# Aromatic contacts and helix packing on the chaperone FliS

A phenylalanine, the next-to-last residue of the target chain, marked one end of the site studied here. The target was FliS, a bacterial flagellar export chaperone, and the binder was a helical miniprotein of 92 residues. All structures and binding changes described are computational predictions, not observations.

Target sequence: MSAAQNMNVYLNNHYEGMTPEKLIHMLYQGALKHLGFARQGLIEKDPKKRGEHLGKVISIISELNTSINPEVNDESTQFLRGLYASMLAELPKVSITNDVKTIDITCSYLKKLNEIWENEVLNNKGKKAGVKANNSGASQPTYGNRYSSGNVIDPKSIFA

Starting binder: SRRKVRRARRRFREFLRALPQMGAEELIEQLLEFLELARESEDIEILEELLEVAEEELEEAEEEGGESAQARIFMLRFIIGILRERIEQVRQ

That phenylalanine, Phe159, lay with Pro155 and Ile158 in the target's C-terminal tail, which met binder helices 1 to 3. Binder helices 2 and 4 covered a second patch, formed by target helices bearing Phe79, Tyr109 and Lys112. The starting design served as the first lead.

## 1. I82Y + E85L

With I82Y + E85L included, the binder was predicted to fall far short of the current lead, and no reliable pose emerged. In binder helix 4, Ile82 had packed against the target's Tyr109 and Lys112, while Glu85 hydrogen-bonded to target Ser108. Leucine cannot make that bond and tyrosine may have crowded its neighbors, but the two effects were not separated.

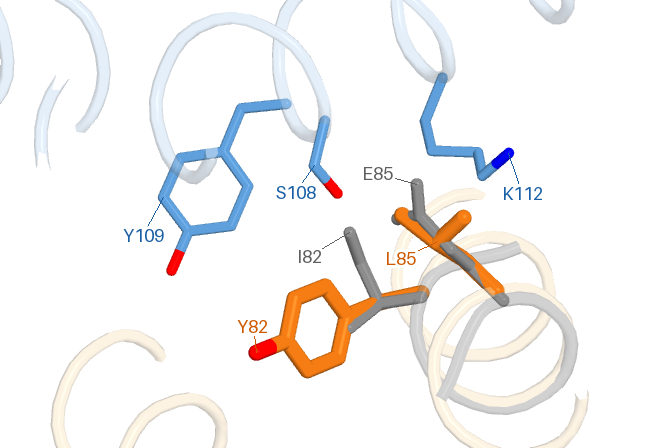
I82Y + E85L overlaid on the lead's pose, with old side chains gray, new ones orange, and target Ser108, Tyr109 and Lys112 blue. Here and below, any dashes link polar atoms that lie close in one sampled model; a bond that most other predictions lack is treated as absent in the text.

## 2. F15R + A24V

Once F15R + A24V was introduced, expected binding dropped sharply, leaving no dependable complex. Binder Phe15, in helix 1, had rested on the target's Ile153, Pro155 and Ile158, a nonpolar surface that plausibly suited arginine poorly. Valine also added bulk in helix 2, where binder Ala24 had met target Gln78.

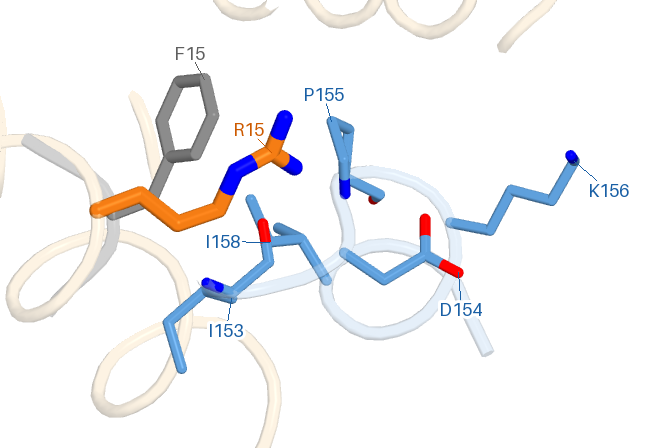
F15R overlaid on the lead's pose, beside target Ile153, Asp154, Pro155, Lys156 and Ile158.

## 3. R7K + L37E

Benchmarked against the current lead, R7K + L37E ranked lower for predicted binding. Binder residue 7 only grazed target Ala160 in either form. In helix 2, Glu37 kept leucine's contacts with target Lys156 and Phe159 but lost Pro155, and binder Phe34 shifted from Ile158 to Pro155. A carboxylate beside an aromatic ring may have been costly, and it gained no salt bridge with the lysine.

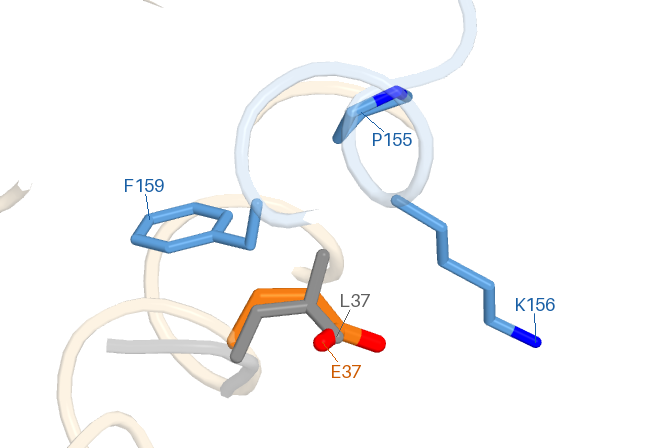
L37E with target Pro155, Lys156 and Phe159.

## 4. F15W + I28A + L37A

Given F15W + I28A + L37A, the model expected greatly diminished binding and settled on no clear pose. Binder Ile28 had covered target Gly82, and binder Leu37 had lain along the tail. Two alanines presumably left gaps in helix 2's packing, while the effect of the larger ring at position 15 could not be read separately.

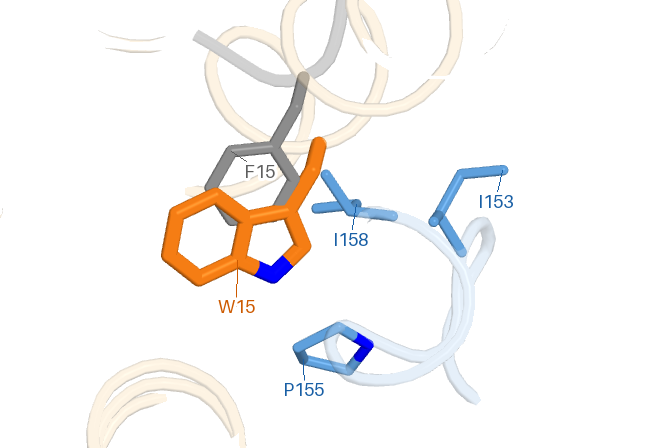
F15W with target Ile153, Pro155 and Ile158.

## 5. L27D + E40L + L50F

L27D + E40L + L50F disfavored binding in the model. Binder positions 27 and 40 lost their faint contacts with target Phe79 and Lys101. In helix 3, Phe50 reached target Ile158 and Phe159 as leucine had, but binder Arg11, Phe15 and Ser41 each gave up some packing on the tail. The bulkier ring may have displaced them, although the other changes could have contributed.

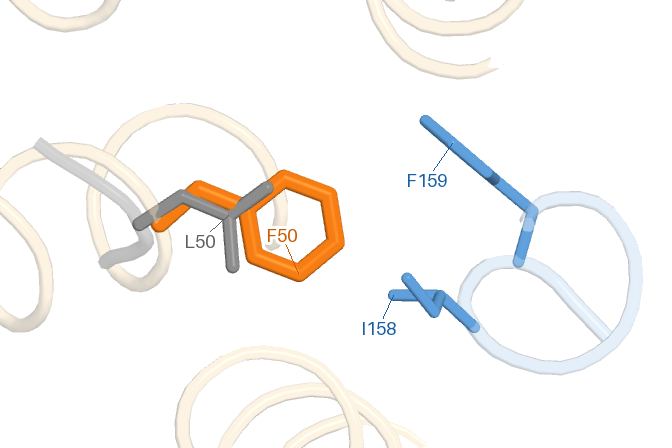
L50F with target Ile158 and Phe159.

## 6. R11S + A24L + L50I

Carrying R11S + A24L + L50I, the binder was predicted to underperform the current lead. Binder Arg11, in helix 1, had hydrogen-bonded to the backbone of target Ser157; the much shorter serine retained only packing on Ile158. Binder Leu24 met target Arg81 instead of Gln78, and Ile50 kept leucine's partners. The missing bond was a plausible cause, apparently not offset by new contacts elsewhere.

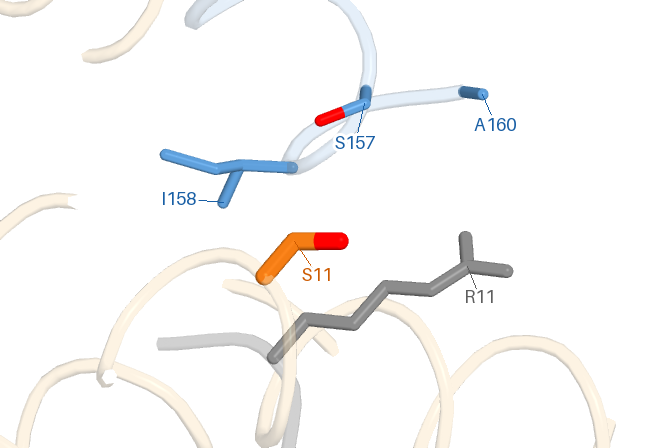
R11S with target Ser157, Ile158 and Ala160.

## 7. L31V + L37Y

Once L31V + L37Y was made, binding was expected to stay about level, and the lead was retained. Binder Val31, in helix 2, still packed on target Phe79. Binder Tyr37 kept target Lys156 and Phe159 but lost Pro155. Nearby, binder Ala38 gained Phe159 while Glu33 lost its salt bridge to Lys156, so gains and losses may have canceled.

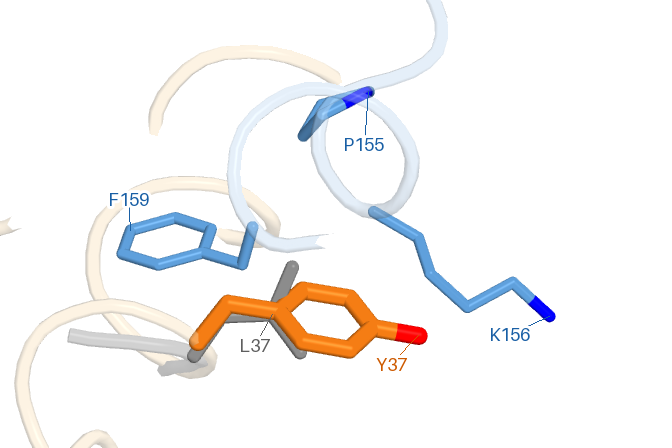
L37Y with target Pro155, Lys156 and Phe159.

## 8. E40F + R77K + E85I

Set against the current lead, E40F + R77K + E85I ranked far lower for predicted binding, with no trustworthy pose. Binder Glu40 had been peripheral, but Arg77, in helix 4, had packed on target Ile116 and paired with Glu120. Lysine kept the charge with less reach. As in variant 1, a nonpolar residue at binder position 85 could not bond to target Ser108, a suggestive recurrence.

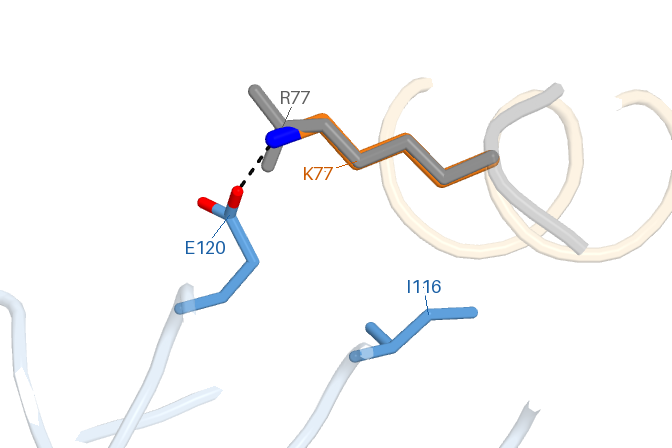
R77K with target Ile116 and Glu120.

## 9. F34I

Given F34I alone, the model expected diminished binding. Binder Phe34, in helix 2, had packed on target Ile158 and Phe159, whereas isoleucine met Pro155 and Ile158. Binder Ala38 picked up Phe159, but Arg11 and Phe15 lost packing on the tail. The flat ring therefore seemed to help seat the tail against helix 1 as well.

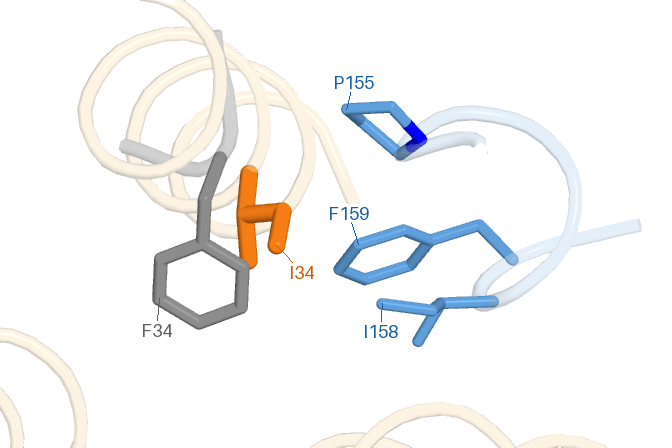
F34I with target Pro155, Ile158 and Phe159.

## 10. L35Y + R39Q + F78Y

L35Y + R39Q + F78Y strongly disfavored predicted binding, and the binder's placement became uncertain. Binder Phe78, in helix 4, had nestled among target Phe79, Leu83, Tyr109, Lys112, Leu113 and Ile116. Burying a hydroxyl there was probably costly. Blame could also lie in helix 2, where Leu35 had met target Tyr109 and Arg39 had met Ile105.

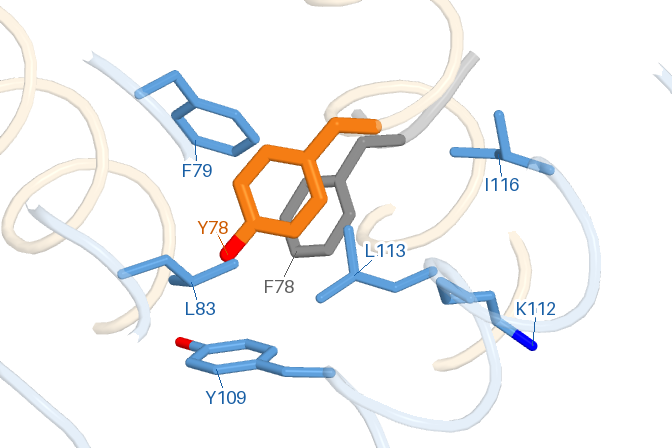
F78Y overlaid on the lead's pose, among target Phe79, Leu83, Tyr109, Lys112, Leu113 and Ile116.

## 11. L27H + M75I

With L27H + M75I included, the binder was predicted to outbind the current lead, and this variant replaced it. Binder Leu27 had scarcely reached target Phe79; histidine instead packed on target Glu75. In helix 4, binder Ile75 preserved methionine's contacts with Glu75 and Phe79, although Phe74 lost target Ser76. A polar ring beside an acid, or a less flexible side chain at 75, might explain the gain.

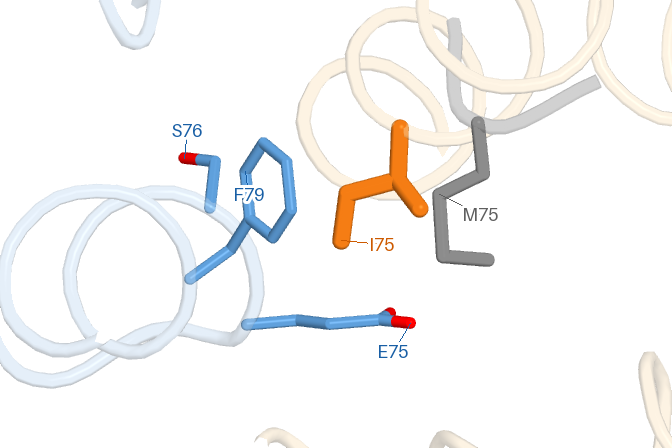
M75I with target Glu75, Ser76 and Phe79.

## 12. E67D

Once E67D was introduced, expected binding stayed roughly level, and the change was not kept. Binder Glu67, in helix 4, had hydrogen-bonded to the backbone of target Met1. The shorter aspartate made no lasting contact, while binder Phe74 regained target Ser76. A bond to a presumably mobile chain end may have been worth little.

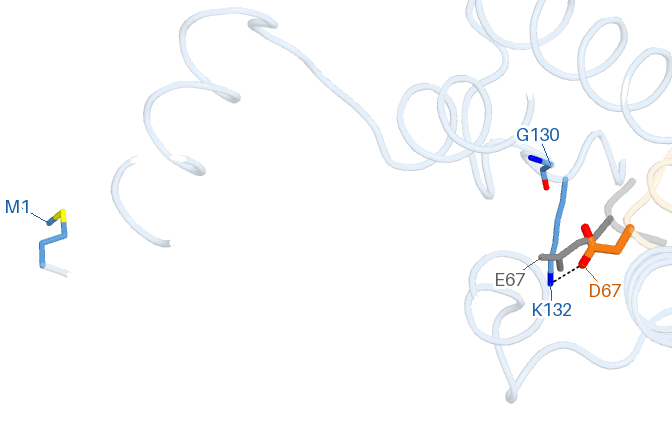
E67D with target Met1, Gly130 and Lys132.

## 13. L31V

Benchmarked against the current lead, L31V ranked higher for predicted binding and was carried forward. Valine still packed on target Phe79, and binder His27 now reached that ring and hydrogen-bonded to target Glu75. The smaller side chain apparently made room for the histidine. Variant 7 had lacked His27 and also carried L37Y, either of which could explain why it had shown no gain.

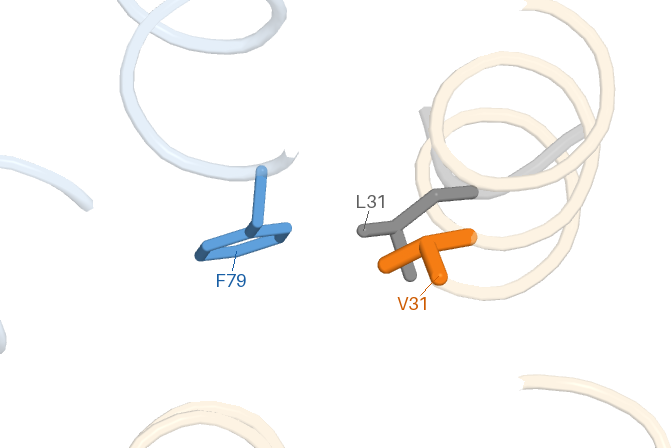
L31V with target Phe79.

## 14. F15W + L35A + L37Q

Given F15W + L35A + L37Q, the model expected improved binding, and this became the current lead. Binder Trp15 covered the same tail residues as phenylalanine, Ala35 still met target Tyr109, and Gln37 kept Lys156 and Phe159 while losing Pro155. Binder Glu85 gained a salt bridge to target Lys112, but Glu33 lost its bridge to Lys156, and Phe34 and Ala71 shed some packing.

These contacts did not clearly explain the gain. Tryptophan's acceptance here did suggest that the alanines, or the earlier background, had undermined variant 4.

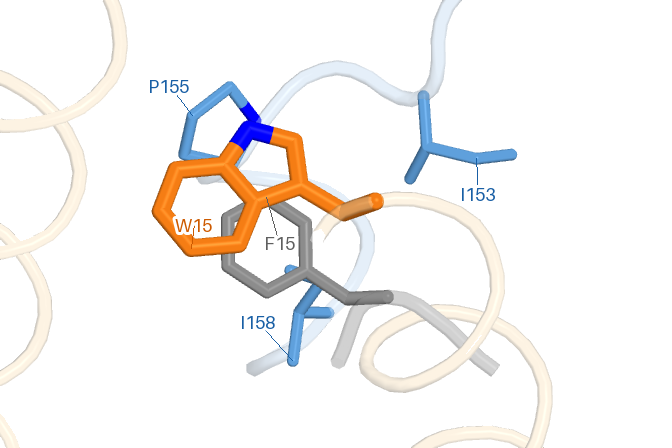
F15W with target Ile153, Pro155 and Ile158.

## 15. Q21R + F74H

Q21R + F74H heavily disfavored binding in the model, which found no convincing pose, so the lead stood. Binder Gln21, in helix 1, had made no stable target contact. Binder Phe74, in helix 4, had lain against target Ser76, Phe79, Leu80, Leu113 and Ile116. A smaller, polar ring in that mostly hydrophobic hollow was the likelier cause.

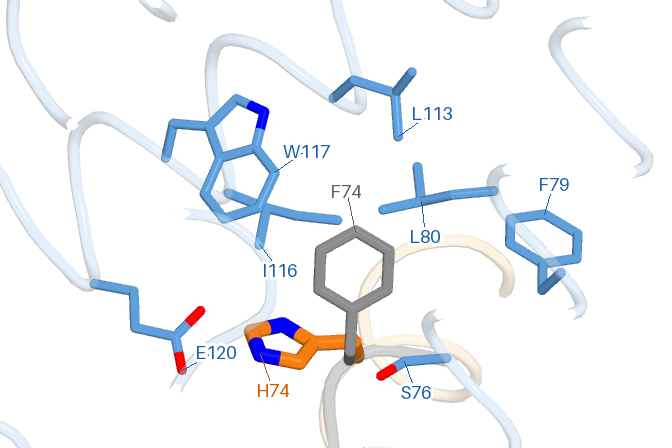
F74H overlaid on the lead's pose, among target Ser76, Phe79, Leu80, Leu113, Ile116, Trp117 and Glu120.

## The resulting design

Variant 14 was the best overall, combining F15W + L27H + L31V + L35A + L37Q + M75I. Its predicted binding far exceeded that of the start, and its interface was modeled with confidence.

Final binder: SRRKVRRARRRFREWLRALPQMGAEEHIEQVLEFAEQARESEDIEILEELLEVAEEELEEAEEEGGESAQARIFILRFIIGILRERIEQVRQ

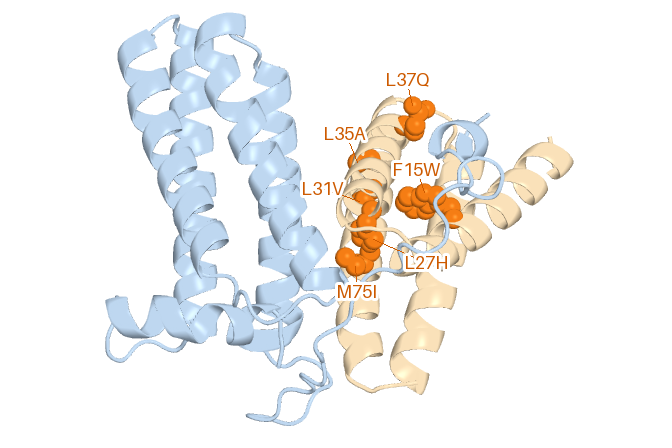
The final complex, with the target pale blue, the binder pale orange and side chains that differ from the start as orange spheres.

## What FliS asks of a binder

On the target's helical patch, the predictions favored keeping binder Phe74 and Phe78 in the hydrophobic surface around target Phe79 and Leu113. They also favored compact Val31 and Ile75 against that phenylalanine, with His27 bonding to target Glu75. At the rim, the best design kept binder Glu85 paired with target Ser108 and Lys112.

Along the target's tail, the predictions favored an aromatic ring at binder position 15, phenylalanine at 34, leucine at 50 and Arg11 reaching the backbone of target Ser157. Binder position 37 accommodated leucine, tyrosine or glutamine, all sizable and uncharged.

Variants fared poorly when they put polar groups on the aromatic anchors at 15, 74 or 78, made position 85 nonpolar, or placed glutamate or alanine at 37. Those warnings came from combined changes and remain inferences. The one isolated loss in predicted binding came from removing the ring at binder position 34.